# Fitting a helical minibinder to a Chloroflexota nucleotidyltransferase domain

A binder at this site had to cover greasy side chains while coping with the charges around them. The target, a polymerase beta nucleotidyltransferase domain-containing protein from an unclassified Chloroflexota organism, presented aromatic and aliphatic groups along a helix, with an arginine at one end and an acidic loop and strand nearby.

Target sequence: MTADRDWLRRFCYNLCMELSEEQRQKLRELGEKFDLELVLLYGSRIKGTSHEGSDVDIAVFTKKPIDFRTFLSLYSALSEVLAPLEGELDLVDLRGKDPLFLYQIFANSWLLYGDPTAYNEFRAFAFRNYFDSRDIFRLEKILVHRYQEYLNKTYAR

Starting binder, 67 residues: SRRMIKRFLKDTVYKYFKKVDKARRKMARGDGSPKTLNDLAIYSTILAIWLSLLNIHEAIFGNDDDQ

Computed backbone of the complex, before any changes:
Amino acid sequence: MTADRDWLRRFCYNLCMELSEEQRQKLRELGEKFDLELVLLYGSRIKGTSHEGSDVDIAVFTKKPIDFRTFLSLYSALSEVLAPLEGELDLVDLRGKDPLFLYQIFANSWLLYGDPTAYNEFRAFAFRNYFDSRDIFRLEKILVHRYQEYLNKTYAR
Amino acid sequence: SRRMIKRFLKDTVYKYFKKVDKARRKMARGDGSPKTLNDLAIYSTILAIWLSLLNIHEAIFGNDDDQ
Repeated sequence: MTADRDWLRRFCYNLCMELSEEQRQKLRELGEKFDLELVLLYGSRIKGTSHEGSDVDIAVFTKKPIDFRTFLSLYSALSEVLAPLEGELDLVDLRGKDPLFLYQIFANSWLLYGDPTAYNEFRAFAFRNYFDSRDIFRLEKILVHRYQEYLNKTYAR
Repeated sequence: SRRMIKRFLKDTVYKYFKKVDKARRKMARGDGSPKTLNDLAIYSTILAIWLSLLNIHEAIFGNDDDQ
């Protein structure tokens, strides 16, 4: 852990998203009600490209799979907690998403609810899983190309 | 396929669910206009129709969301 990274996270938190203590308490109650592991803010509001009418992009990680009706109920509950909200609220459940999607979310996200240790463990897993997959595919392409060149030079004639 | 149709129904329901929520929030905070009321009425009606279609689909073909 470096001081620059911790300072930058605190700085971005203070600039990008300020939740009142009332909103924080309501978010904790919502997390318990819906049995949530994590609630994350991501998208334009984290990247510093947001304006007042920008969408609010929220990702959740549920402890158990939830059905579509429960997902809509969660959406409505989040919408009320995050009010006033001029942009459209968009909600995604991270369960079952592919490694690239998870990496993109966890690389540029801000923890709104959940155990910070669990958040960092999920982030490390998503990061490791994505880079392991990318490095293996890149190495495979190189090896296949080199083997094809060997075959062409040795046996094509 | 039945799974592709169910996913399309859910995506469509969610699309209009978001539009209804946005219009409802504008009315609740006092920022609503006659257009907002019209949007709320129209989108709520469309949402109800698509929810009914999803309910009918699940009644006919079952809920097979498992992979």

All structures and outcomes here came from computational prediction, and none was measured experimentally.

The binder's first helix lay across target F68, F71, L72 and Y75 and reached the loop around L85 and E86, while its second helix met F68 and R69. Each step mutated the parent, meaning the best design so far. In the discussion, residues numbered 67 or above are the target's, and lower numbers are the binder's.

## The hydrophobic patch and its polar rim

Step 1 combined K10→E, F17→L and N55→K. K10 had rested on F68, F17 had covered L72 and Y75, and N55 had hydrogen-bonded to R69. The variant was inferior by the score. E10 and L17 kept the same partners, but K55 found none. A lysine near R69 and a smaller side chain over Y75 were both plausible costs.

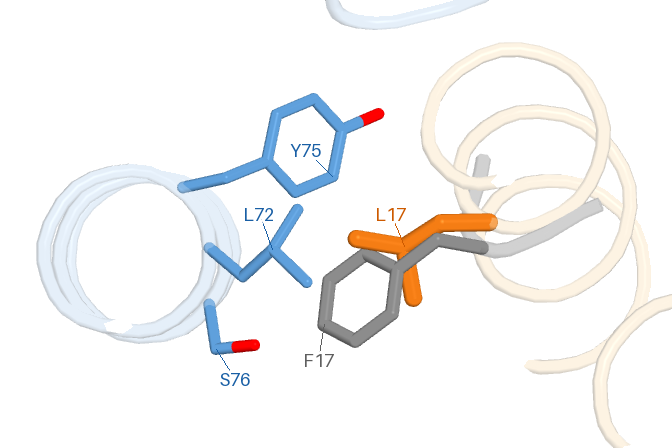
F17→L beside target L72, Y75 and S76, with the old side chain gray, the new one orange and target residues blue. These views use one predicted model apiece and draw its polar contacts as dashes; the text follows the consensus of the predictions, so the two can differ.

Step 2 paired F17→L, again over L72 and Y75, with L51→M, where leucine had grazed R69. The result was a predicted loss. L17 retained both partners, and M51 only brushed R69 and L72. Leucine may have covered the patch less fully than a flat ring.

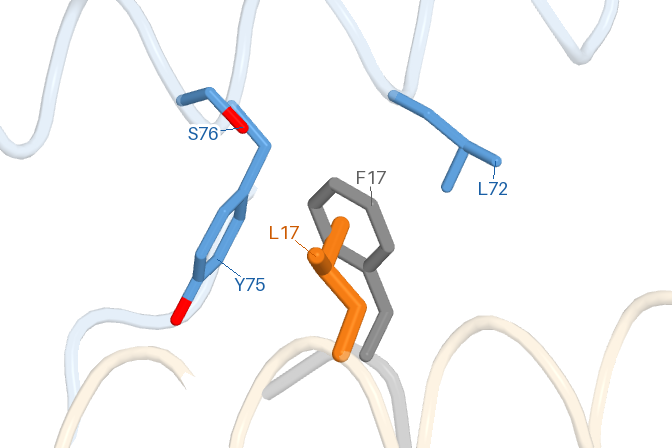
F17→L with target L72, Y75 and S76.

Step 3 introduced V13→Q, F17→W and R25→T. V13 had touched F68, F17 had lain on L72 and Y75, and R25 had hydrogen-bonded to S79 and the backbone of L85 and G87. The set was predicted to be severely damaging. No reliable pose emerged, though threonine was probably too short to replace arginine's bonds.

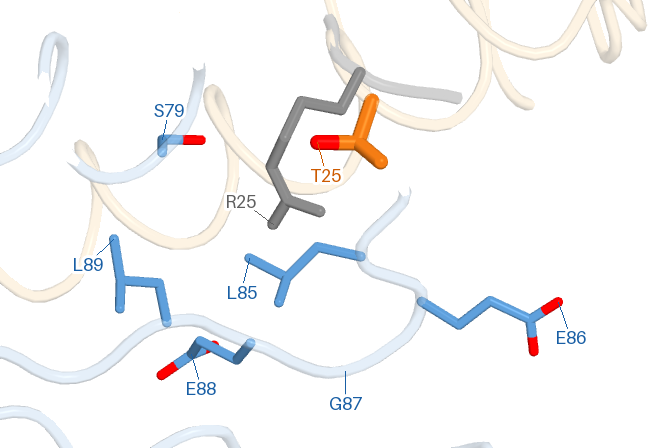
R25→T, laid onto the parent's pose, with target S79 and L85 through L89.

In step 4, F17→L came with K18→L and R29→Q. Beside F17's patch, K18 had leaned on Y75 and E88 and formed salt bridges with E88 and D90, while R29 had touched E86 and bonded to the L85 backbone. A large predicted loss followed, and the binder could not be placed with confidence. Removing two positive charges facing acidic residues may have contributed.

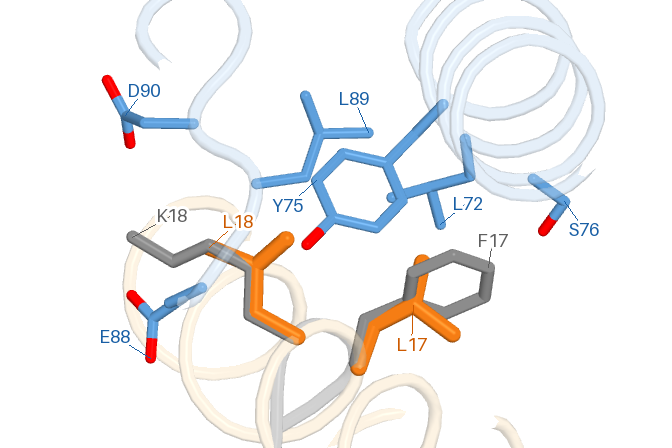
F17→L and K18→L, laid onto the parent's pose, with target L72, Y75, S76, E88, L89 and D90.

Step 5 tried K10→H, K18→I and R24→W, replacing a contact with F68, the lysine beside Y75, E88 and D90, and a faint touch on S79. This variant was far inferior by the score. Its pose was too uncertain to show which mutation was responsible.

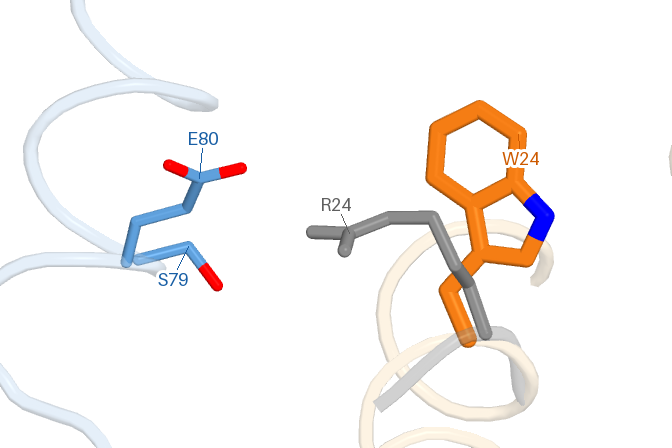
R24→W, laid onto the parent's pose, with target S79 and E80.

## The surroundings of F68 and R69

Step 6 made Y14→W, R24→H and N55→D. Y14 had nestled against F68, F71 and Y75 and hydrogen-bonded to the L91 backbone; R24 had grazed S79, and N55 had bonded to R69. Together these were predicted to be damaging. W14 added packing on L72 and L91, and binder D55 formed a salt bridge with R69, but the backbone bond disappeared and H24 had no steady partner. Extra packing perhaps could not replace the tyrosine hydroxyl.

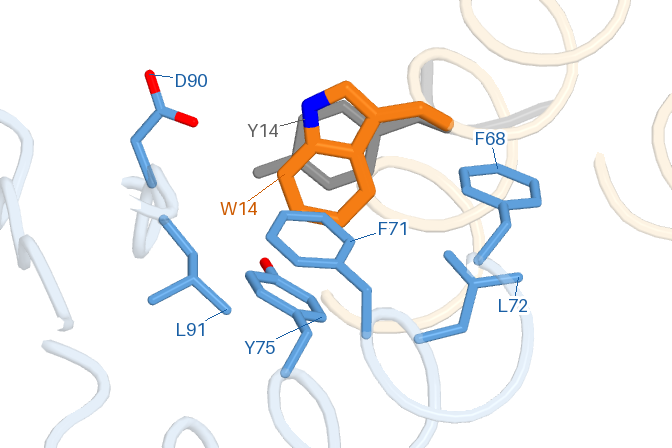
Y14→W with target F68, F71, L72, Y75, D90 and L91.

Step 7 joined F17→L, on L72 and Y75, to N55→S, at the bond to R69. The pair proved inferior by the score. Both positions kept their partners and V13 gained L72, but Y14 left F68 and D21 lost its hydrogen bond to S79. The smaller side chains may have let the first helix shift.

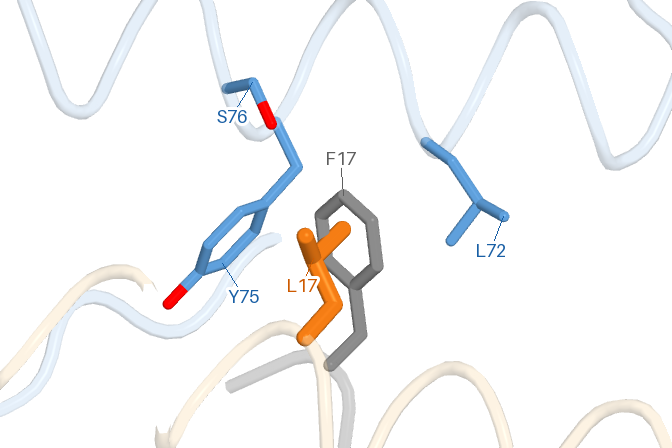
F17→L near target L72, Y75 and S76.

Step 8 comprised L9→I, T12→N, T45→I and L51→M. Only L51 had a contact to speak of, a light one with R69. The combination gave a predicted gain and became the parent. M51 still only grazed R69 and the other three had no steady partners, so their contacts did not explain the gain. Its inclusion of M51 did suggest that F17→L had been the burden in step 2.

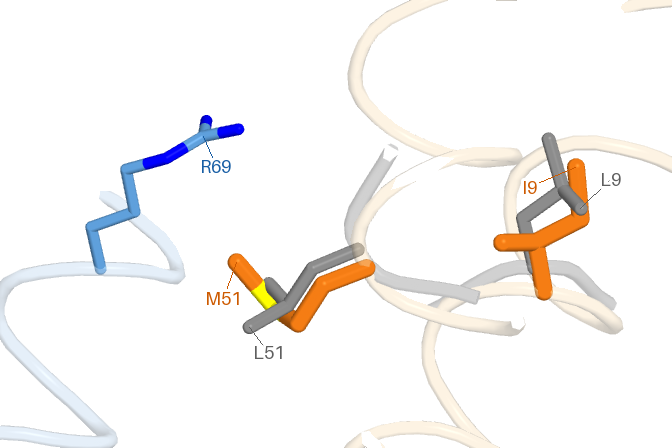
L51→M and L9→I with target R69.

## Y75 and the acidic loop

Step 9 brought Y14→L, K18→R, D21→E and D65→G. In this parent, Y14 packed on its three aromatic partners and hydrogen-bonded to both D90 and the L91 backbone. K18 and D21 lay on Y75, pairing with D90 and S79 respectively, and D65 touched D67. The outcome was a predicted loss. R18 and E21 preserved their interactions, with E21 packing more widely, but L14 kept only F71 and G65 had no steady contact. Losing the tyrosine's ring and hydroxyl seemed the likeliest cost.

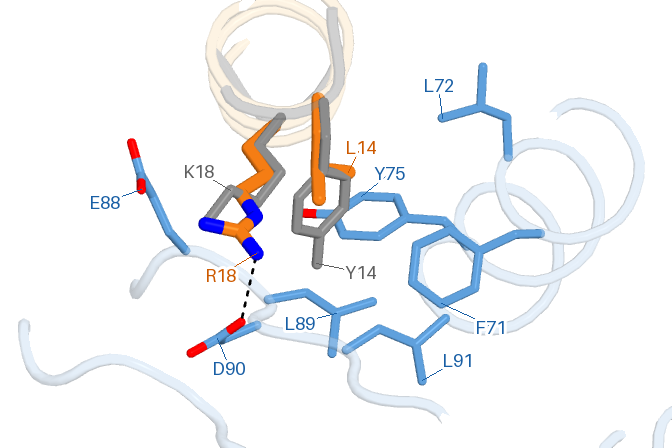
Y14→L and K18→R with target F71, L72, Y75 and E88 through L91.

Step 10 tested K18→Y, K22→Y and R29→I. K18 had engaged Y75 and D90, K22 had touched G87 and E88 and bonded to the E86 backbone, and R29 had held L85 through packing and a backbone bond. The trio was predicted to be highly damaging and yielded no trustworthy pose. Trading three flexible cations for bulky neutral groups probably suited the acidic loop poorly.

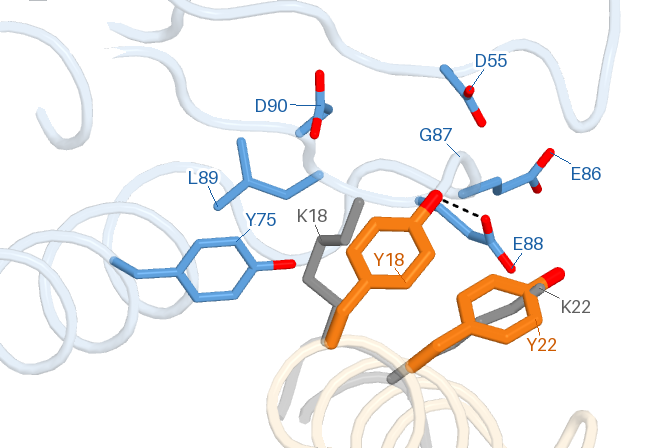
K18→Y and K22→Y with target D55, Y75 and E86 through D90.

Step 11 combined F17→R, over L72 and Y75, with R25→Y, where arginine had touched A83 and bonded to S79 and the P84 backbone. By the score, it was far inferior. The binder's placement became uncertain, plausibly because a charge now faced a greasy surface and a versatile hydrogen-bond donor was gone.

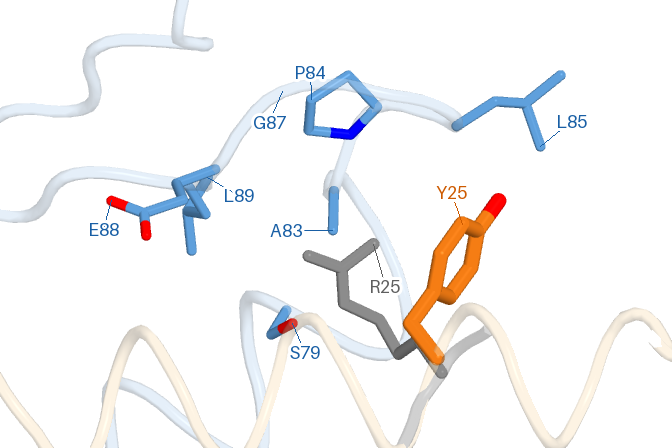
R25→Y, laid onto the parent's pose, with target S79, A83, P84, L85, G87, E88 and L89.

Step 12 made V13→A, K15→H and K18→I. V13 had rested on F68, K15 had lacked a steady partner, and K18 had touched Y75 while pairing with D90. The variant was superior by the score and was carried forward. A13 still reached F68, H15 stayed unengaged, I18 packed on Y75 and E88, and M51 settled against L72. The D90 salt bridge was thus dispensable here, perhaps offset by nonpolar packing. Since K18→I also appeared in step 5, its value evidently depended on the accompanying residues.

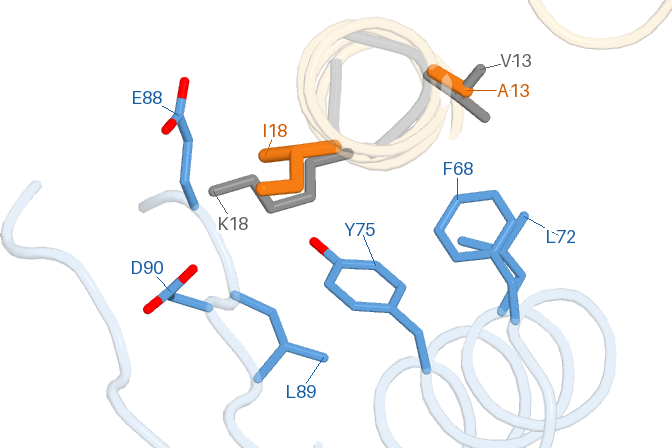
K18→I and V13→A with target F68, L72, Y75, E88, L89 and D90.

Step 13 introduced I18→D, K22→R and D65→N. I18 had covered Y75 and E88, K22 had touched E88, and D65 had brushed D67 and F68. The predicted loss was large, with no dependable pose. Repulsion between D18 and the nearby E88 and D90 was a reasonable suspect.

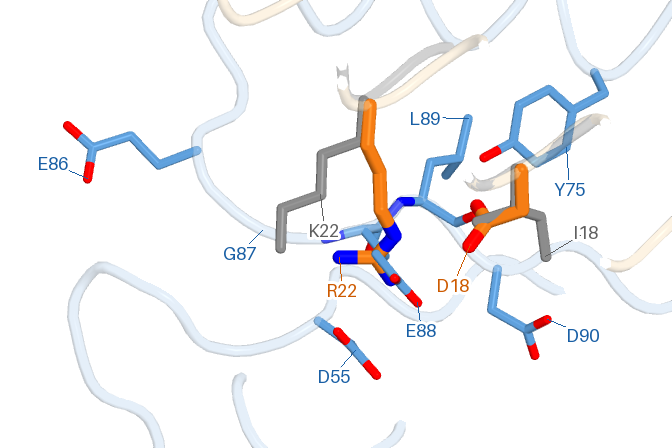
I18→D and K22→R, laid onto the parent's pose, with target D55, Y75 and E86 through D90.

## L72 and the flanks of the site

Step 14 placed N38→A and L47→F on the second helix, where neither residue had a steady target contact. The pair was predicted to be advantageous and became the parent. F47 reached L72, M51 gained packing on F68 and R69, and A38 remained unengaged. The larger ring probably extended the hydrophobic interface, although it was not tested alone.

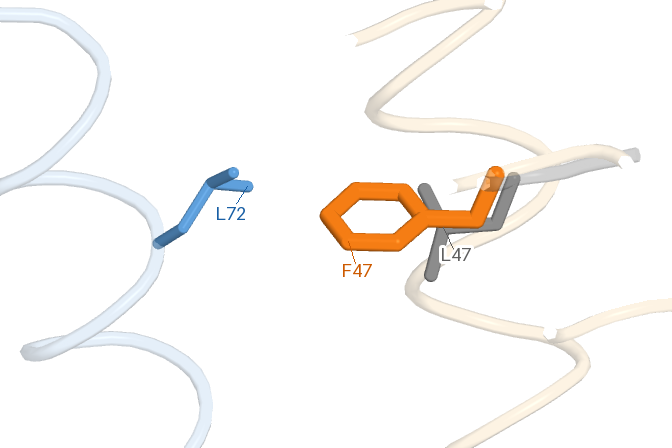
L47→F with target L72.

Step 15 paired R29→E with D31→G. R29 had packed on L85 and bonded to its backbone, while D31 had sat near the like-charged E86. A large predicted loss resulted. Neither new residue made steady contact, and K22's bond to the E86 backbone and a salt bridge between R24 and E80 also vanished. Glutamate could not donate arginine's hydrogen bond, and any relief from removing D31 apparently fell short.

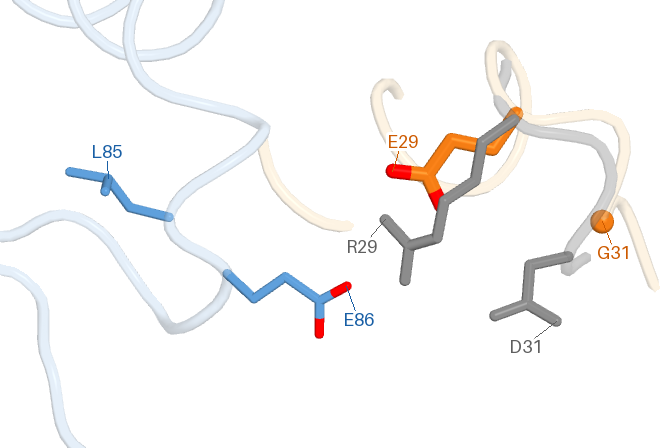
R29→E and D31→G with target L85 and E86.

Step 16 applied Y14→L and F17→I to the rings that covered F68, F71, L72 and Y75, with Y14 also bonding to D90 and L91. This was predicted to be strongly damaging. Both replacements merely skimmed the target, and despite some new contacts along the helix, D21, K22 and R24 lost polar interactions. Smaller aliphatic groups seemed unable to fill the space the rings had occupied.

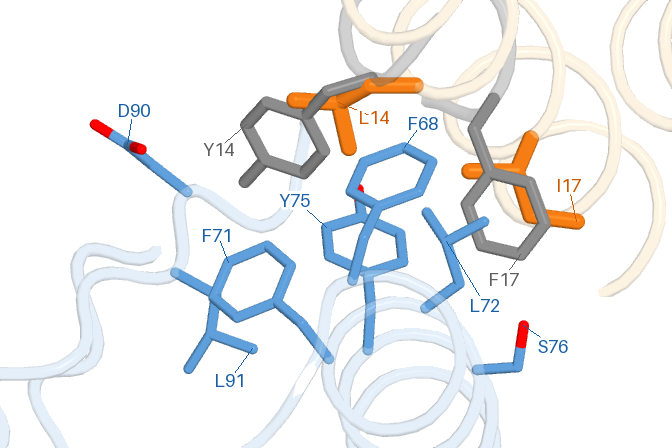
Y14→L and F17→I with target F68, F71, L72, Y75, S76, D90 and L91.

Step 17 combined Y14→L, at that same aromatic cluster, with R24→Y and R25→K, where the arginines had paired with E80 and touched A83, respectively. The design came out far inferior by the score. L14 retained F68 and F71 but lost Y75 and both hydrogen bonds, and Y24 had no steady partner. K25 bonded to S79, yet K22 and R29 lost their backbone bonds to the loop. The cost was probably spread across patch and rim.

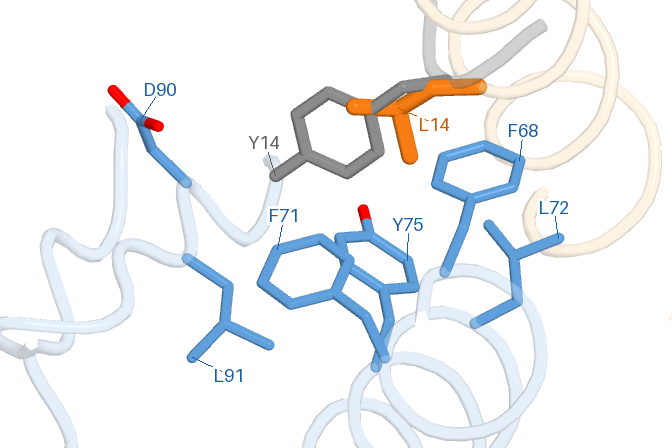
Y14→L with target F68, F71, L72, Y75, D90 and L91.

Step 18 tried F47→M and L54→V, whose old side chains had rested on L72 and F68, respectively. It gave a predicted loss. V54 still touched F68, but M47 no longer held L72, M51 left R69, and the R24 salt bridge broke. This was consistent with a benefit from the ring at 47, though the shorter V54 may have shared the blame.

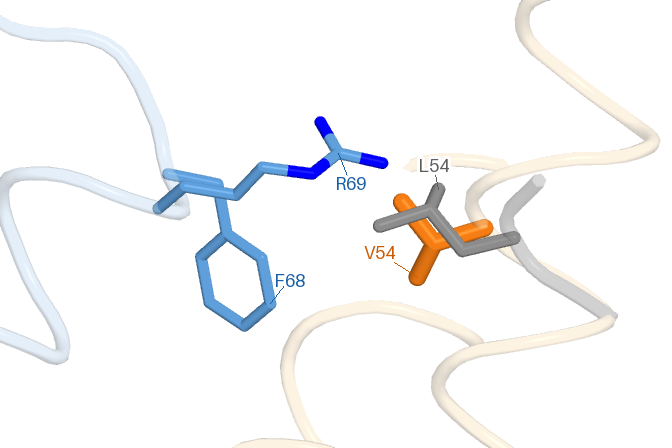
L54→V with target F68 and R69.

## The interface as a whole

The best design came from step 14 and carried L9→I, T12→N, V13→A, K15→H, K18→I, N38→A, T45→I, L47→F and L51→M. It was far superior to the start by the score, with a confidently predicted interface.

Final binder: SRRMIKRFIKDNAYHYFIKVDKARRKMARGDGSPKTLADLAIYSIIFAIWMSLLNIHEAIFGNDDDQ

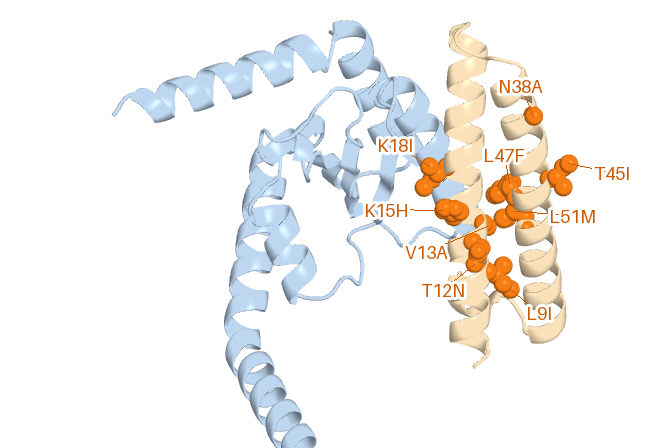
The whole final complex, with the target pale blue, the binder pale orange and side chains that differ from the start as orange spheres.

Because mutations always came in groups, the preferences at single positions remained inferences. The predictions favored an aromatic center: tyrosine at 14, packing on F68, F71 and Y75 while bonding to D90 and the L91 backbone, and phenylalanine at 17 over L72 and Y75. Around it they favored nonpolar cover, with F47 on L72, M51 and L54 on F68, and I18 on Y75. A small alanine sufficed at 13.

At the rim, the favored design kept long basic side chains, with K22 and R29 bonding to the loop backbone, R24 pairing with E80 and R25 lying on A83. D21 hydrogen-bonded to S79, while N55 and E58 engaged R69. The predictions argued against replacing either central ring, putting charge at 17, placing acids at 18 or 29, or stripping several basic residues from beside the acidic loop at once.